# Substitutions in a nanobody against a molybdopterin synthase sulfur carrier subunit

The target was the sulfur carrier subunit of molybdopterin synthase from Hypocreomycetidae fungi. The site comprised a set of β-strands and their adjoining loops.

Target sequence: MSATAASTGQCTVLYFAAASSYTGRESETFPAPVPLAQLLAAVERRHPGIRARVLDSCLVTVNLDYVDVPQPGIDDAGVVIQAADEVAIIPPVSSG

Starting nanobody (VHH) sequence: EVQLVESGGGLVQPGRSLTLSCAASGFDVGTHLTGWYRQAPGKQRELVAAILGTSMRYADSVKGRFTISRDNAKNSIYLQMNSLRPEDTALYYCAAAVRLYGIGRGYWGQGTQVTVSS

Here is the predicted structure of the unmutated complex.
Amino acid sequence: MSATAASTGQCTVLYFAAASSYTGRESETFPAPVPLAQLLAAVERRHPGIRARVLDSCLVTVNLDYVDVPQPGIDDAGVVIQAADEVAIIPPVSSG
Amino acid sequence: EVQLVESGGGLVQPGRSLTLSCAASGFDVGTHLTGWYRQAPGKQRELVAAILGTSMRYADSVKGRFTISRDNAKNSIYLQMNSLRPEDTALYYCAAAVRLYGIGRGYWGQGTQVTVSS
């Protein structure tokens, strides 16, 4: 049965501009489903310092819809990122 | 008003090429995340390609076959689709993430149909 694959999928984080420079990558995959707060924590674990250097000032989209960026911590986990979603990290300078 | 108008879709045989165009107005394509998505019947909409500044990102299923490009003077983006396969059949959308006065949202065109059939 193919249902097992849907429960353990991957999402893709796209890094642009300063986010790409900091991580040295164009994109990365992470396990999904995952709440946005936990996804960003996983990005930070893989790329220490990225929250203060990049993420605090970035806009974030999920499938091109802007979403609120959860504060570090536990109270607001944000939207749940599903398998096959893409999450773009967009430095605010490029969005005007 | 922000608008995105796609063109260039059609019916083609496998292995052939098409170029999609998207004319944008109301924002500058050179400074905003823009791209192409597609949706086949009964499937979720999926990213095909995205461009921001000089950086391009592609879905794995199209890498090496599709190329996104931008013409800032015409405020337009393009998708060159080579070596088309039946599984590329979908409604293709031009899309942009636009922030106006601190409020951001996604904008989408009405779509242009690409059908790849032998």

All structures and binding effects described here were computed, not measured. Numbering is sequential along each chain, and residues belong to the nanobody unless assigned to the target. Each variant was compared with the parent sequence, the best design up to that point.

1. Ala97Pro replaced a CDR3 alanine that lay against target Tyr66 and formed a backbone hydrogen bond to it. Predicted affinity was reduced. Proline contacted target Thr61, Leu64 and Tyr66 but lost the hydrogen bond, probably because it has no backbone NH.

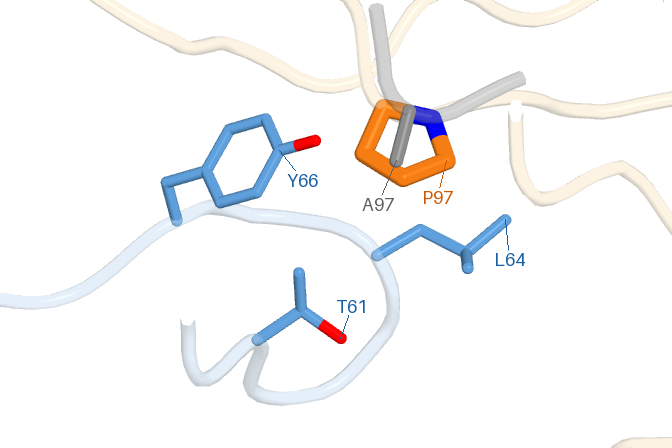
Ala97Pro, with the old side chain gray, the new one orange, and target Thr61, Leu64 and Tyr66 blue. In every panel, a dashed line is a polar contact in that particular model; the text counts only contacts that most of the models share.

2. Ser55Thr altered a CDR2 contact with target Phe16, and Ala95Ser a CDR3 residue grazing target Leu64. The pair left the nanobody a weaker predicted binder. Both contacts persisted and Arg57 gained a hydrogen bond to target Ser20, so the contacts did not explain the decline.

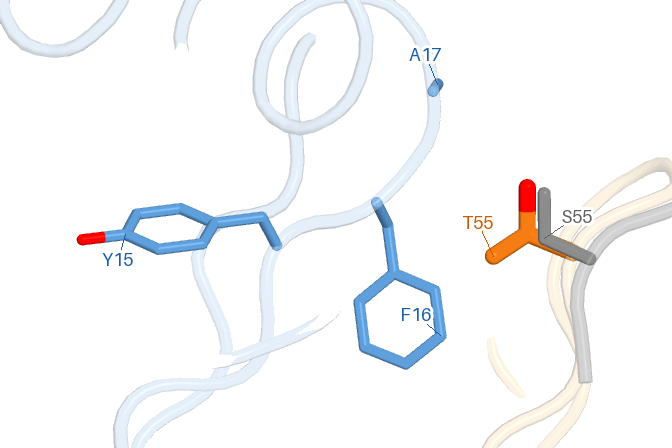
Ser55Thr beside target Tyr15, Phe16 and Ala17.

3. Leu33Met changed a CDR1 residue nestled against target Phe16, Leu64 and Ile90, and Arg105Phe a CDR3 residue skimming target Leu64 and Tyr66. The net prediction was poorer binding. The complex could not be modelled reliably. Flexible methionine may have fitted the hydrophobic patch less well, although either substitution could have been responsible.

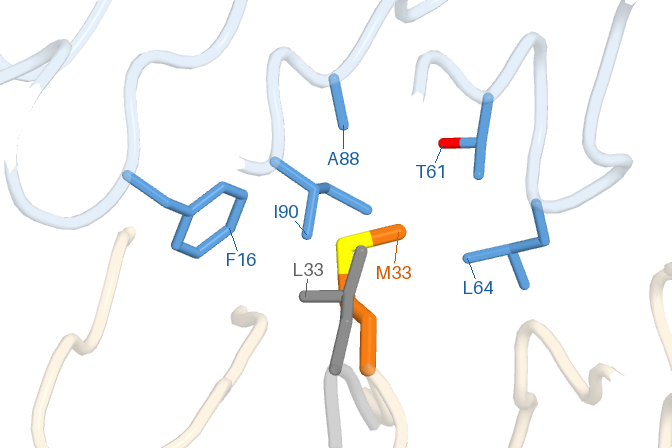
Leu33Met among target Phe16, Leu64 and Ile90.

4. Ala97Asp and Arg99Glu replaced CDR3 residues resting on target Tyr66 and Leu59, respectively. Predicted affinity fell sharply. No dependable binding geometry emerged. Burying carboxylates against largely nonpolar residues would be costly, but the two effects were not separated.

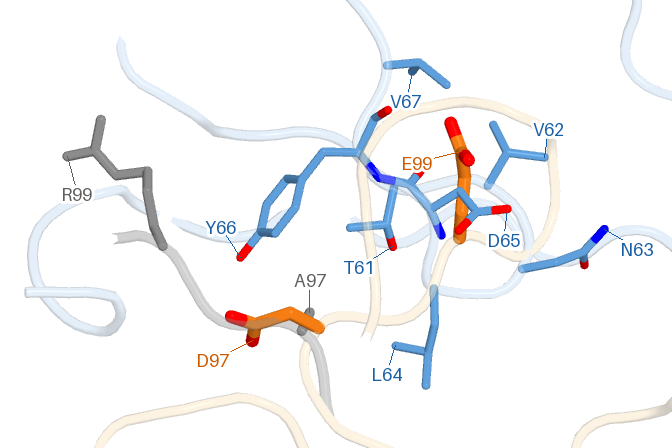
Ala97Asp and Arg99Glu laid onto the earlier design's pose, near target Thr61, Leu64, Asp65 and Tyr66.

5. Leu52Trp enlarged a CDR2 residue that touched target Phe16. It left the nanobody about as good a predicted binder. Tryptophan also reached target Ile90 and Val93, suggesting that extra nonpolar contact alone brought little here.

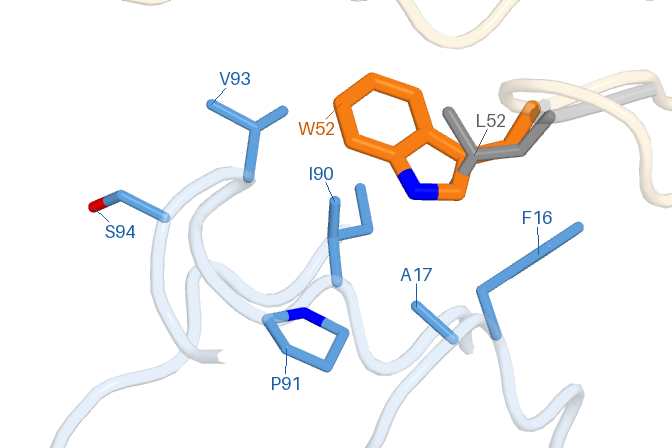
Leu52Trp with target Phe16, Ile90 and Val93.

6. Leu52Tyr replaced the same leucine against target Phe16. The computed result was improved binding, and the variant became the parent sequence. Like tryptophan, tyrosine contacted target Phe16, Ile90 and Val93, but it also hydrogen-bonded to the backbone of target Pro91, which plausibly made the difference. Elsewhere, Arg99 gained contact with target Tyr66.

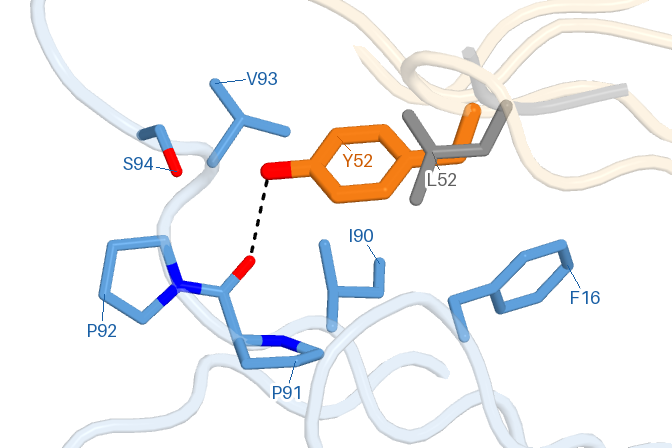
Leu52Tyr with target Phe16, Ile90, Pro91 and Val93.

7. Gly53Leu added a side chain at a CDR2 position without persistent target contact. Predicted affinity was essentially unchanged. Leucine only brushed target Ala17 and Val93, probably too lightly to matter, and framework Tyr37 no longer packed against target Glu86.

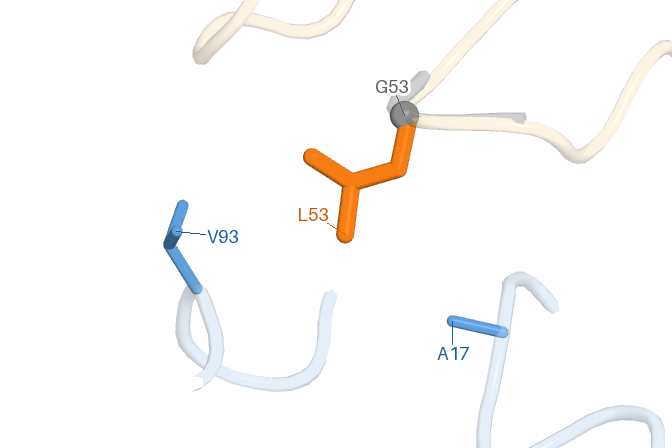
Gly53Leu near target Ala17 and Val93.

8. Ala97Glu introduced a charge where alanine sat against target Leu64 and Tyr66. It left the nanobody a far weaker predicted binder. The variant could not be placed reliably on the target, consistent with a snug, nonpolar site unable to house a long acidic side chain.

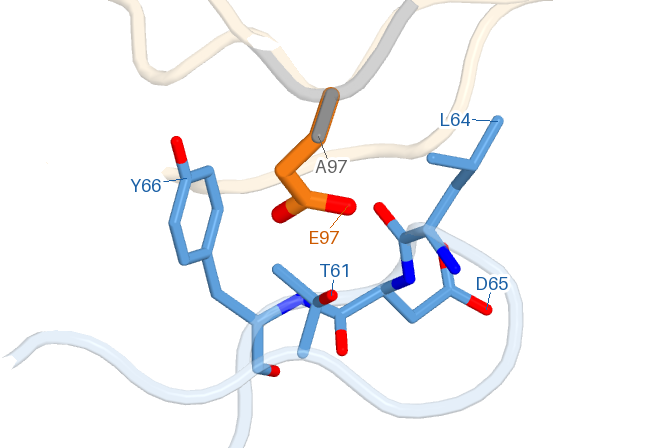
Ala97Glu laid onto the earlier design's pose, near target Thr61, Leu64, Asp65 and Tyr66.

9. Ala97Ser added a hydroxyl to the same alanine beside target Leu64 and Tyr66. Overall, predicted binding was about the same. Serine kept both contacts and hydrogen-bonded to the backbone of target Leu64, while Tyr37 lost its packing against target Glu86. Its small size probably let serine fit.

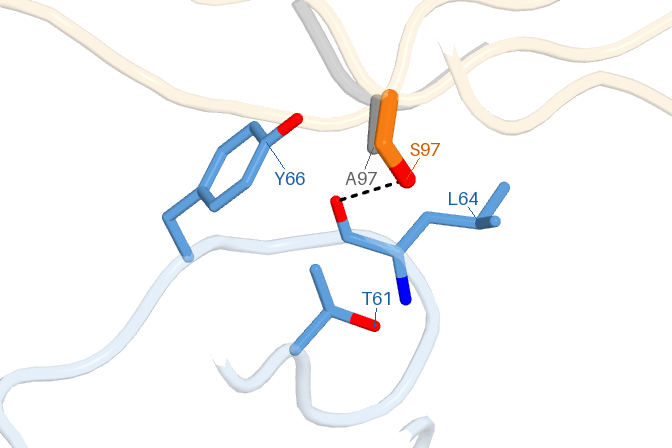
Ala97Ser beside target Thr61, Leu64 and Tyr66.

10. Arg57Ile in CDR2 was combined with Val98Leu in CDR3. Arg57 had contacted target Phe16, formed a salt bridge with target Glu26, and hydrogen-bonded to target Ser20 and the backbone of target Tyr15 and Glu26; Val98 had grazed target Tyr66. Predicted affinity improved, and both substitutions entered the parent sequence. Ile57 lay against target Leu14, Tyr15, Phe16 and Glu26, whereas Leu98 remained peripheral. Leu47 now touched target Leu14, Ala50 touched target Phe16, and framework Lys63 took over the salt bridge. The interface seemed to have gained hydrophobic packing while keeping its charge pairing.

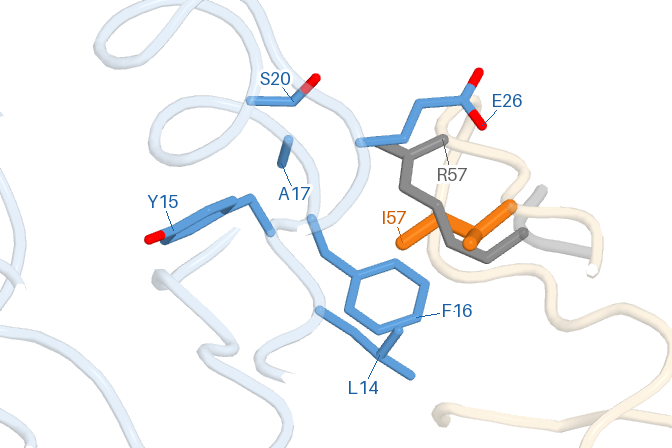
Arg57Ile among target Leu14, Tyr15, Phe16, Ser20 and Glu26.

11. Tyr52Leu and Ser55Asp were made together. Tyr52 had engaged target Phe16, Ile90, Pro91 and Val93, while Ser55 had touched target Phe16 and Ala17, hydrogen-bonding to the latter's backbone. The net prediction was poorer binding. Asp55 kept that bond, but Leu52 lost target Val93 and the bond to target Pro91. Contacts from Leu33 to target Ile90, Ala50 to target Phe16 and Lys63 to target Glu26 also disappeared. Given variant 6, removing tyrosine probably contributed.

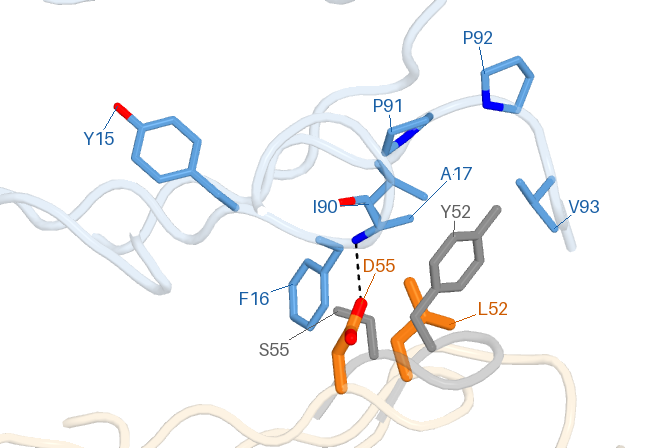
Tyr52Leu and Ser55Asp with target Phe16, Ala17, Ile90, Pro91 and Val93.

12. Ile57Val shortened the side chain lying against target Leu14, Tyr15, Phe16 and Glu26. It left an about equally good predicted binder, and Ile57 was retained. Valine lost only target Tyr15, suggesting that a smaller branched side chain supplied the packing that mattered.

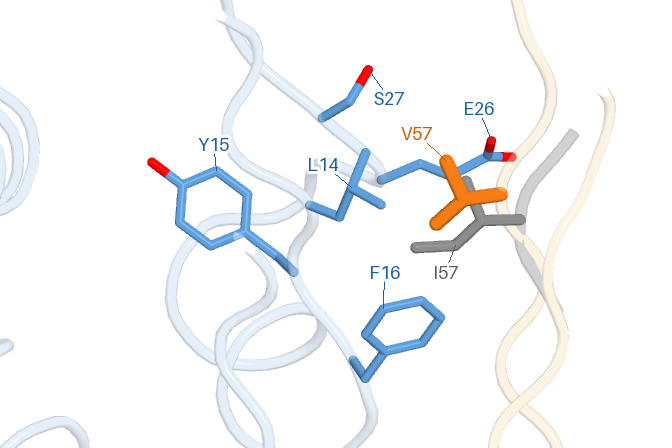
Ile57Val with target Leu14, Tyr15, Phe16 and Glu26.

13. Arg105Lys exchanged a CDR3 residue in glancing contact with target Leu64, Asp65 and Tyr66. On balance, predicted binding was unaffected. Lysine preserved both the positive charge and the light contacts, which probably explained the similarity.

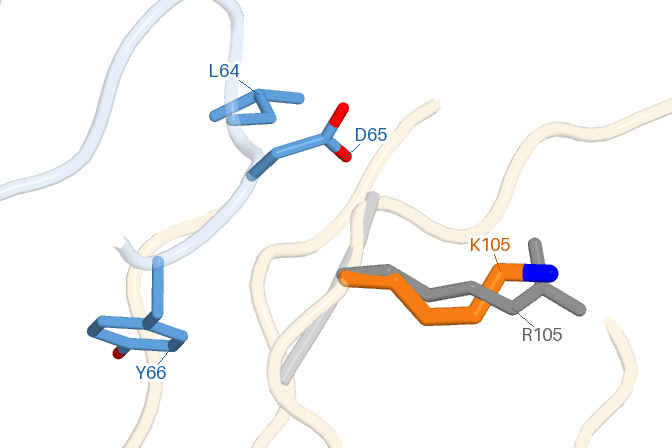
Arg105Lys near target Leu64, Asp65 and Tyr66.

14. Leu98Val restored the starting residue where leucine had skimmed target Tyr66. Predicted affinity improved, and this variant became the parent sequence. Valine's own contact was equally slight, but Ala97 regained its backbone hydrogen bond to target Tyr66, perhaps because β-branched valine favors an extended backbone. The result also assigned the gain in variant 10 to Arg57Ile.

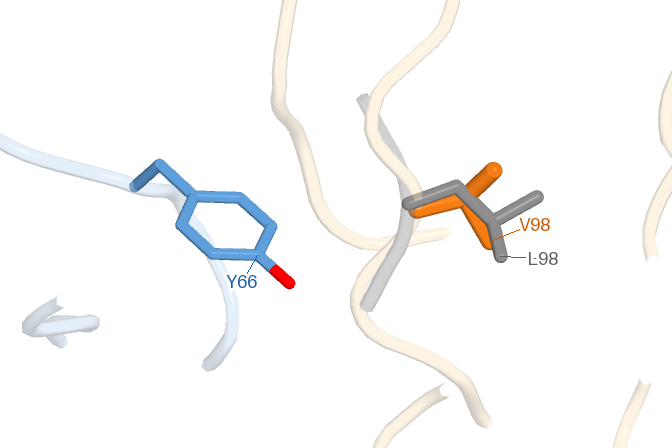
Leu98Val near target Tyr66.

15. Ile57His replaced a residue contacting target Leu14, Phe16 and Glu26, and Ala95Phe one that just reached target Leu64. Together they left a far weaker predicted binder. Histidine lost target Glu26, phenylalanine pressed against target Leu64, and Leu47 gained contact with target Glu86. Gly104 lost its backbone hydrogen bond with target Tyr66. The bulky phenylalanine may have displaced CDR3, though the more polar histidine could also have contributed.

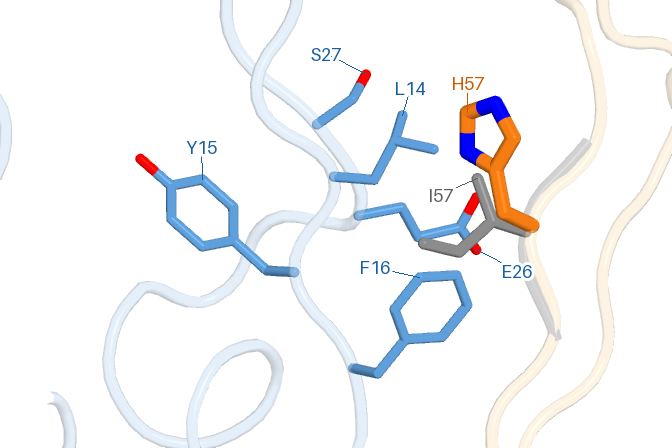
Ile57His with target Leu14, Phe16 and Glu26.

16. Ala97Val and Arg99Pro altered CDR3, where Ala97 had touched target Leu64 and hydrogen-bonded to target Tyr66, and Arg99 had lain against target Leu59 and Tyr66. The computed result was much poorer binding. Val97 contacted target Thr61 and Leu64 without that hydrogen bond, and Pro99 only brushed target Tyr66. Leu47 gained packing and a backbone hydrogen bond with target Glu86. Added bulk, proline's rigidity or both may have distorted the loop.

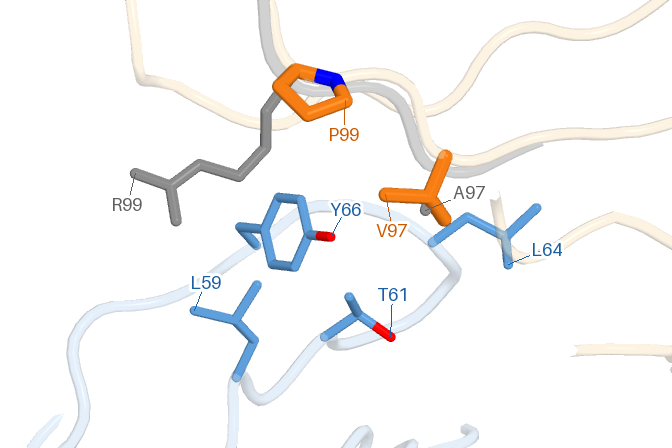
Ala97Val and Arg99Pro with target Leu59, Thr61, Leu64 and Tyr66.

17. Tyr52Glu replaced the tyrosine that covered target Phe16, Ile90 and Val93 and bonded to the backbone of target Pro91. Predicted affinity was reduced. Glutamate retained only target Phe16 and Ile90, and its charge was probably ill suited to these nonpolar neighbors.

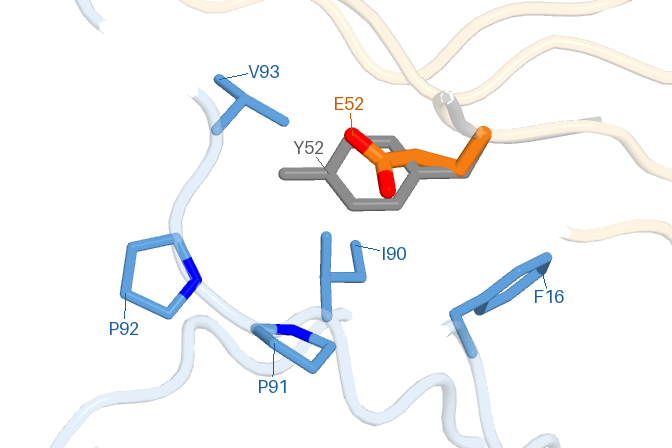
Tyr52Glu with target Phe16, Ile90, Pro91 and Val93.

The best design was variant 14, which differed from the start by Leu52Tyr and Arg57Ile and was predicted to bind far better.

Final sequence: EVQLVESGGGLVQPGRSLTLSCAASGFDVGTHLTGWYRQAPGKQRELVAAIYGTSMIYADSVKGRFTISRDNAKNSIYLQMNSLRPEDTALYYCAAAVRLYGIGRGYWGQGTQVTVSS

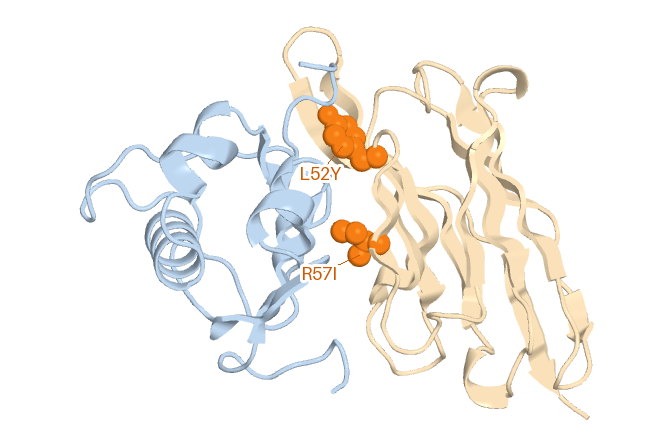
The final complex, with the target pale blue, the nanobody pale orange and the side chains that differ from the start as orange spheres.

The predictions favored a binder that covered the hydrophobic surface of target Leu14, Phe16, Leu64 and Ile90 and made polar bonds around it. In CDR2, they favored tyrosine at position 52, combining ring packing with a hydrogen bond to the target backbone, and isoleucine or valine at 57, with Lys63 pairing with target Glu26. Leu33, Tyr37, Leu47, Ala50 and Trp108 added to the modelled packing, while Tyr37 and Ser55 hydrogen-bonded to target Glu86 and Ala17, respectively, although none of these was varied alone.

In CDR3, the predictions favored alanine or serine at 97 and valine over leucine at 98. The best design also kept Arg99 against target Leu59 and Tyr66, and backbone hydrogen bonds from Ala97, Gly104 and Gly106 to the target's Leu64–Tyr66 loop. The predictions disfavored glutamate at 52 or 97 and proline at 97. Less certainly, because these substitutions came in pairs, they also argued against a bulky residue at 95, histidine at 57, aspartate or valine at 97, and glutamate or proline at 99.